# Designing a minibinder for a Roadblock/LAMTOR2 domain protein

The target is a Roadblock/LAMTOR2 domain-containing protein from unclassified Deltaproteobacteria.

Target sequence: MDQETLRQVHNILHSIVRQGMGRVGFMLNQNGRLIAHVGSSPSFHPQARFSEMTEGEEGENVYMSGIEDRYIVGVVFGELVTMETVRDAVEAARPQLTQVLSPYLPR

Starting binder: SKKKKKERKKLLIFLLKVLMNLLRNLRKEKKENGKDPTYVKLLFFILKLMLKKIAREVKENEDGDKDEVEEVEKVFRALKRFLRNVFDAFDNSQ

Structure prediction before any mutation:
């Protein structure tokens, strides 16, 4: 995936996280490879040790949605945010994501 | 509930793909030194949250198969133990 497309995906993920009141936005491809991510959370941040991530139980949830059976967009959010709020943010951004990803989608 | 069981199976297969990518990146980082570990940490974090979500959904489904719940929890415990040992060894080598 070229750098410009990744930059646009990164910006859209950031927008989703802001709109959905999430903590982390991410995208995986169909083989489970991490394509892009934004944000951090109490259980995940650049300085976190792996032991802290395996032992800590935080009130964090994940919402995931597929894009044309090729990519998965996901949002990690806390206890005070509803799944519906996150879902609505993802759905609002879906047309932009699909447009940006169109050279890499089937058809 | 047949439809939900099929979707759970697909998700479990996808989790295996995520795990394989995690392990591949751990080997690469060990070899090439200086690679940012954030990628690996994020994959592990995502994997943990996905497994918890599946376990919760299976528990809440009254039509859920008790063997499926046990299998998911068994896989989660084994994965958690394995990854903890690998990551502890990785942290100690720093």
């Amino acid at each position: 995936m070229d750098q410009e497309t990744l930059r646009q995906v990164h910006n859209i993920l950031h927008s989703i996280v802001r709109q959905g009141m999430g903590r982390v936005g991410f995208m995986l491809n169909q083989n489970g490879r991490l394509i892009a991510h934004v944000g951090s959370s109490p259980s995940f941040h650049p300085q976190a040790r792996f032991s802290e991530m395996t032992e800590g139980e935080e009130g964090e949830n994940v919402y995931m949605s597929g894009i044309e059976d090729r990519y998965i967009v996901g949002v990690v959010f806390g206890e005070l945010v509803t799944m519906e709020t996150v879902r609505d943010a993802v759905e609002a951004a879906r047309p932009q994501l699909t447009q940006v990803l169109s050279p890499y989608l089937p058809r | 509930s047949k439809k939900k069981k099929k979707e759970r199976k697909k998700l479990l297969i996808f989790l295996l793909k995520v795990l394989m990518n995690l392990l591949r990146n751990l080997r690469k980082e060990k070899k090439e030194n200086g690679k940012d570990p954030t990628y690996v940490k994020l994959l592990f974090f995502i994997l943990k949250l996905m497994l918890k979500k599946i376990a919760r959904e299976v528990k809440e489904n009254e039509d859920g198969d008790k063997d499926e719940v046990e299998e998911v929890e068994k896989v989660f415990r084994a994965l958690k133990r394995f990854l903890r040992n690998v990551f502890d060894a990785f942290d100690n080598s720093q």

All structures and effects on binding here are computed, not measured, and reflect how a structure prediction model judges the interface.

## N21→H

Problem: What does N21→H do in the binder's first helix?

Solution: The mutant underperforms in silico, and the parent sequence stays. N21 hydrogen-bonds to the backbone of target N31 and G32 and rests against R33. With histidine, the model cannot place the binder reliably, perhaps because the ring fits this loop less well than a small amide.

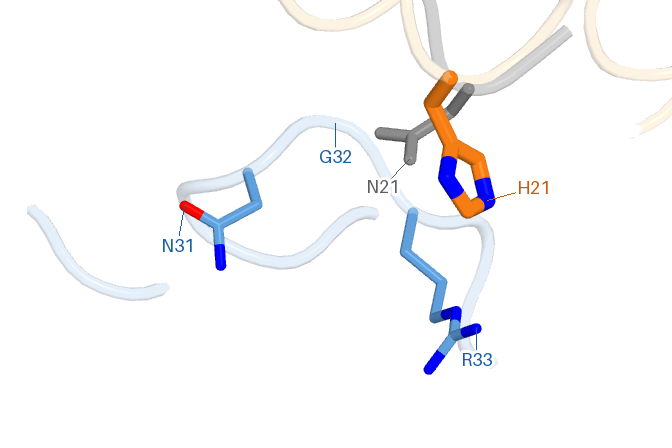
N21→H near target N31, G32 and R33, with the old side chain gray, the new one orange and target residues blue. The close-ups each come from a single predicted structure, whose polar contacts are dashed; the text follows the consensus of the predictions, so the two can differ.

## V40→P

Problem: How does V40→P fare in the second helix?

Solution: It brings a predicted loss and is dropped. V40 lies against target F50, whereas the mutant has no dependable binding mode. Proline lacks a backbone NH and may distort the helix.

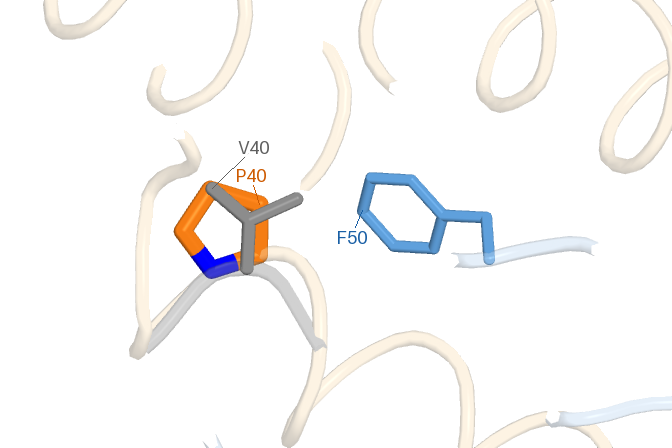
V40→P beside target F50.

## F45→W

Problem: What follows from F45→W, further along that helix?

Solution: This mutant outperforms in silico and becomes the parent sequence. F45 touches target S43, F44, E60 and V76. Tryptophan keeps F44 and V76 and trades the others for V24 and S41. Its broader ring probably fills this largely hydrophobic site better.

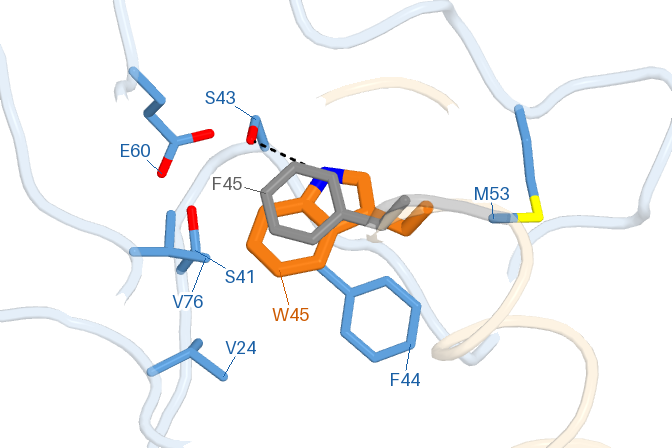
W45 and the old F45 among target V24, S41, S43, F44, E60 and V76.

## I46→Y

Problem: And I46→Y, one position along?

Solution: The predicted loss is large, so isoleucine stays. I46 nestles against target F26 and L34, but tyrosine leaves the docking uncertain. A long ring with a polar tip may not fit this nonpolar patch.

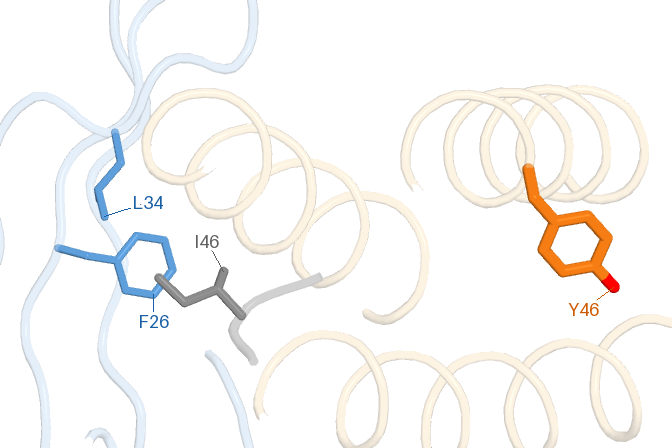
I46→Y overlaid on the earlier pose, near target F26 and L34.

## F14→L/K48→R/K53→T/D91→K

Problem: What happens when F14→L/K48→R/K53→T/D91→K changes all three helices?

Solution: A large predicted gain makes this the parent sequence. The binder shifts, and L14 keeps target I72 while exchanging L28, Q30 and G32 for D69. R48 forms a salt bridge with target E60 that lysine did not make. T53 meets target M64, where K53 met V62. K91 gives up the aspartate's contacts with target R49, F50 and S51. The new bridge plausibly helps, but no replacement can be credited alone.

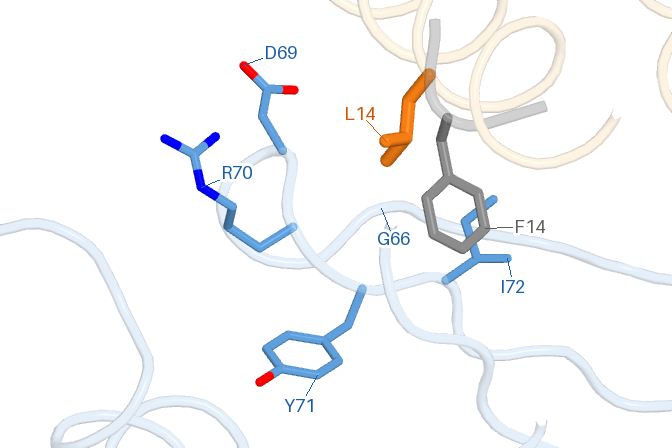
F14→L near target D69 and I72, with the old binder overlaid on the new pose.

## K17→I/M50→L/L83→R

Problem: Where does K17→I/M50→L/L83→R lead?

Solution: It yields a predicted gain, and all three replacements carry forward. I17 only grazes target Q30, as lysine did, and L50 retains methionine's contact with target M64. R83 forms a salt bridge with target E55, where leucine had no lasting partner. Charge pairing is a reasonable explanation, though it is not tested separately.

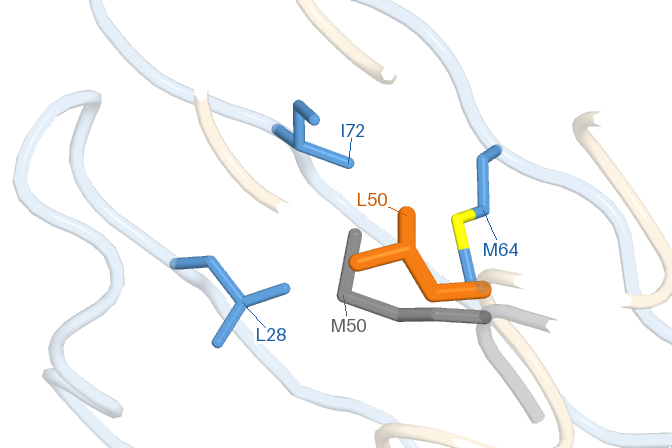
M50→L near target L28, M64 and I72.

## L15→E/N21→L/Y39→Q/K52→Y

Problem: How does L15→E/N21→L/Y39→Q/K52→Y compare with the parent sequence?

Solution: It underperforms heavily in silico and is discarded. No convincing complex emerges. L15→E puts charge where leucine covers target I72. N21→L and K52→Y remove side chains that hydrogen-bond to the backbone of target Q30 and E60, respectively. Y39 only brushes target L34, so its replacement seems the least likely cause.

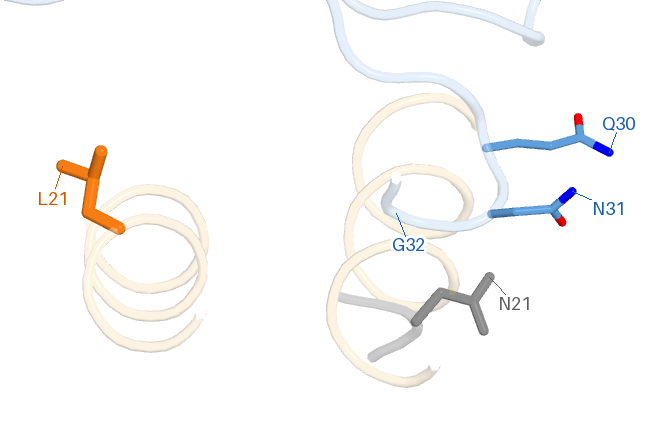
N21→L overlaid on the earlier pose, near target Q30, N31 and G32.

## L14→K/N25→P/T53→F/K91→H

Problem: What should we expect from L14→K/N25→P/T53→F/K91→H?

Solution: A steep predicted loss leaves the parent sequence in place. The binder's position becomes unreliable. P25 cannot reproduce asparagine's hydrogen bonds to target N31 and G32 and may kink the first helix. K14 brings charge toward target I72, F53 may crowd M64, and H91 alters a contact with S51. Any of these could contribute.

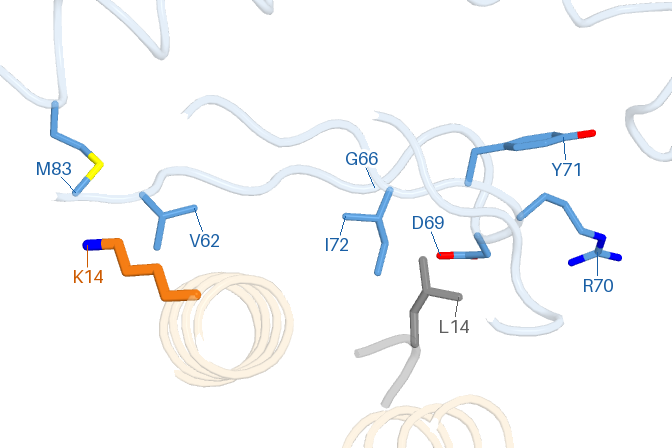
L14→K overlaid on the earlier pose, near target D69 and I72.

## N25→L

Problem: What about N25→L on its own?

Solution: It too falls far behind in silico and is not kept. The model finds no trustworthy pose. Leucine is similar in size to asparagine and suits helices, but its side chain cannot hydrogen-bond. This suggests that N25's bonds to the backbone of target N31 and G32 anchor the first helix.

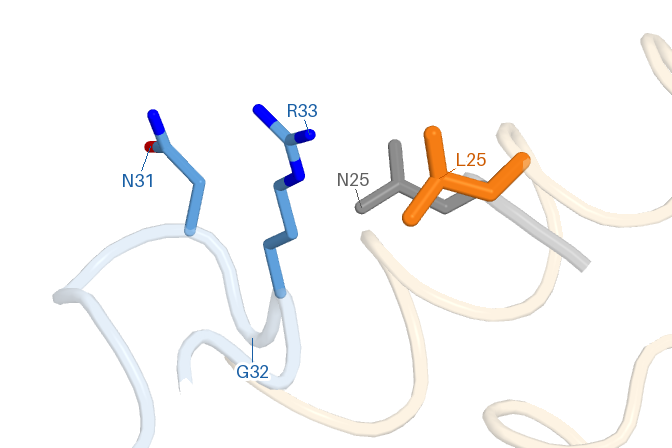
N25→L beside target N31, G32 and R33.

## L14→M/L42→T/L49→F/R56→I

Problem: How does the interface respond to L14→M/L42→T/L49→F/R56→I?

Solution: The outcome is a large predicted loss, so the parent sequence stands. The docking is unresolved. T42 may be too small to cover target L34, H37 and F44, while F49 may crowd V62 and V76. I56 cannot supply arginine's hydrogen bond to the target's V62 backbone. M14 looks milder, but the effects cannot be separated.

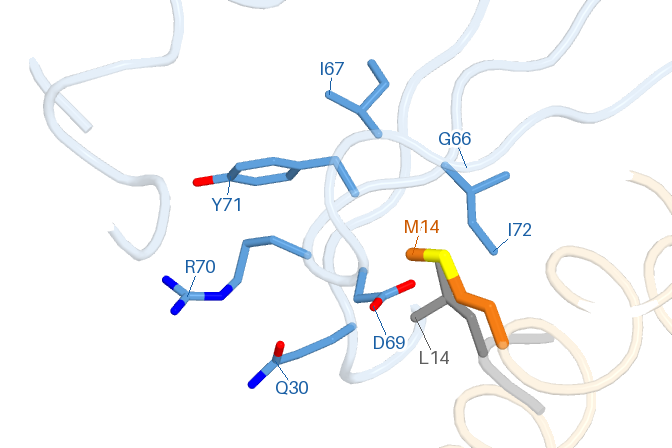
L14→M near target Q30, D69 and I72.

## F44→L/L49→Y/F90→Y/K91→E

Problem: What comes of F44→L/L49→Y/F90→Y/K91→E?

Solution: The mutant underperforms by a wide margin in silico and is set aside. It has no clear placement. Binder F44 and F90 both lean on target F50, so these replacements may loosen an aromatic cluster. Y49 again puts a ring against target V62 and V76, and E91 reverses the charge beside S51.

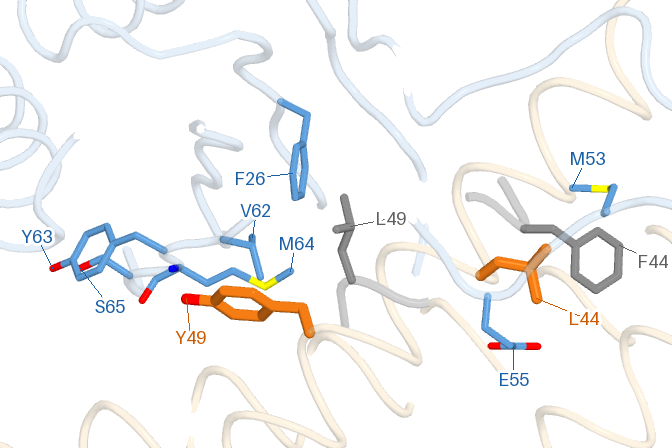
L49→Y/F44→L overlaid on the earlier pose, near target M53, V62 and M64.

## L14→E/N21→L/K41→R/L49→R

Problem: What is the effect of L14→E/N21→L/K41→R/L49→R?

Solution: Predicted binding drops sharply, and nothing carries forward. The binder docks in a shifted position. E14 leaves target D69 and I72 for S65, and L21 loses the hydrogen bond to Q30. R41 lacks lysine's bonds to the backbone of target P46 and A48. R49 bonds to the backbone of target E57 and E60 but abandons V76. The new polar contacts apparently cannot repay what is lost.

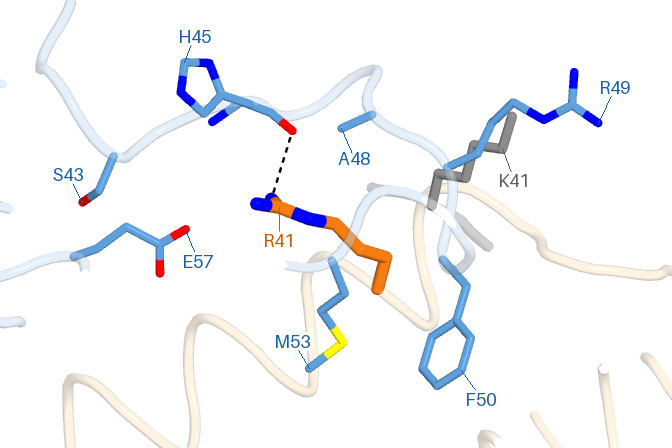
K41→R near target A48, R49, F50 and M53, with the old binder overlaid on the new pose.

## L42→E/R48→I/F87→V/Q94→M

Problem: How does L42→E/R48→I/F87→V/Q94→M perform?

Solution: It suffers a large predicted loss and is rejected. The model cannot settle on a complex. E42 would bury charge against target L34 and F44, and I48 cannot pair with E60. V87 offers less surface to target M53, while M94 alters a contact with F50. The charge changes are the likeliest causes.

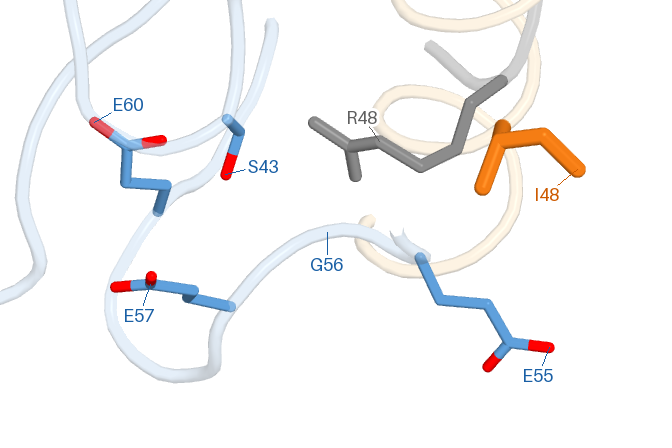
R48→I near target E55, G56 and E60.

## K10→R/R24→K/R48→K/E57→K

Problem: What does K10→R/R24→K/R48→K/E57→K do?

Solution: It underperforms markedly in silico, and the parent sequence remains. R10 preserves the salt bridge to target D69, K24 has no steady partner, and K57 merely skims M83. K48 loses the bridge to target E60, and binder K52 loses its bond to that residue's backbone. Arginine's reach may matter at 48, although the other replacements could share the blame.

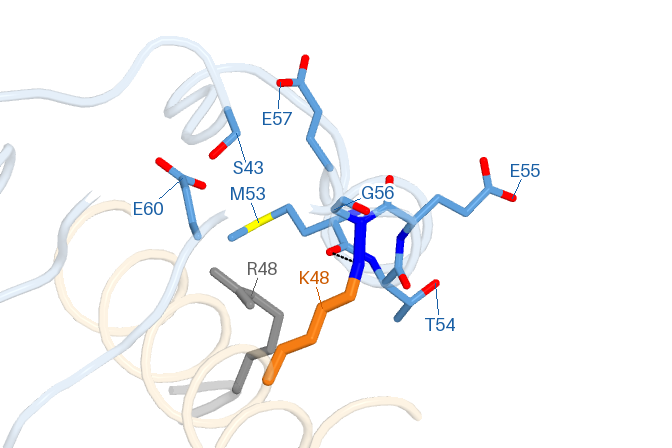
R48→K near target T54, E55 and E60.

## P37→A/K41→R/L42→M/K52→R

Problem: What about P37→A/K41→R/L42→M/K52→R, all in the second helix?

Solution: A large predicted loss rules it out. No reliable arrangement appears. P37 hardly reaches target F50, but K41 and K52 hydrogen-bond to the target's backbone, and L42 fits against target L34, H37 and F44. Preserving charge or hydrophobicity may not be enough where shape matters.

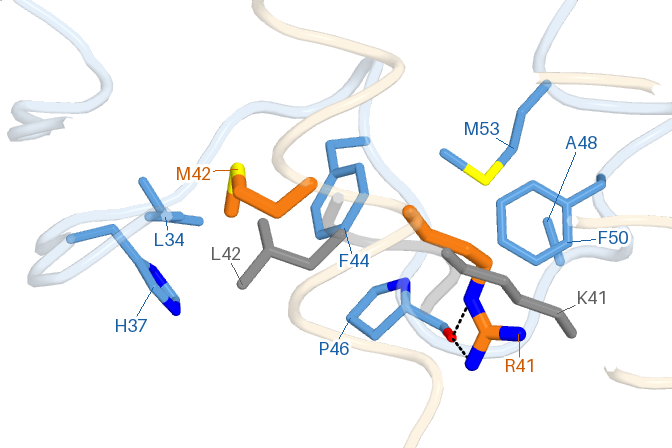
K41→R/L42→M near target L34, H37, F44, P46 and A48.

## L14→F/V18→I/F44→L/I46→V

Problem: What do the hydrophobic replacements L14→F/V18→I/F44→L/I46→V produce?

Solution: They give a large predicted loss and are not adopted. F14 adds target Q30, R70 and Y71 to leucine's contacts, while I18 loses I72 and binder L11 loses S65. L44 still meets target F50, and V46 still meets L28. These modest changes do not explain the size of the loss.

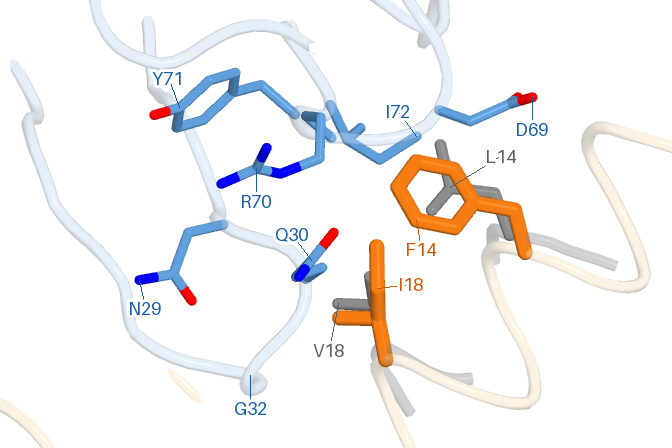
L14→F/V18→I near target Q30, D69, R70, Y71 and I72.

## What the predictions favor

The best design combines F45→W, F14→L/K48→R/K53→T/D91→K and K17→I/M50→L/L83→R. It far outperforms the starting binder in silico, with a confidently modelled interface.

Final binder: SKKKKKERKKLLILLLIVLMNLLRNLRKEKKENGKDPTYVKLLFWILRLLLKTIAREVKENEDGDKDEVEEVEKVFRALKRFRRNVFDAFKNSQ

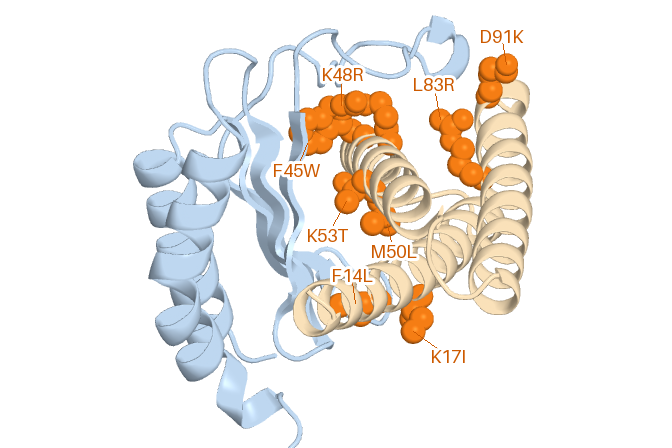
The final complex, with the target pale blue, the binder pale orange and side chains that differ from the start as orange spheres.

The predictions favor a hydrophobic second helix with closely fitted side chains. Tryptophan at binder position 45 lies against target V24, F44 and V76, and in the final model also hydrogen-bonds to S43. Aliphatic residues at 42, 46, 49 and 50 cover target L34, L28, V62 and M64, respectively. Binder V40, F44 and F90 gather around target F50, while L14, L15 and V18 cover target I72.

Around this core, the predictions favor asparagines at binder 21 and 25 for the backbone of the target's Q30–G32 loop, and lysine at 41 for the backbone of P46 and A48. Binder R48, R83 and K10 pair with target E60, E55 and D69.

Single replacements argue against histidine at 21, leucine at 25, proline at 40 and tyrosine at 46. Combined replacements suggest, less firmly, avoiding charge at the hydrophobic positions, rings at 49, and exchanges between lysine and arginine at 41 and 48 in the final binder.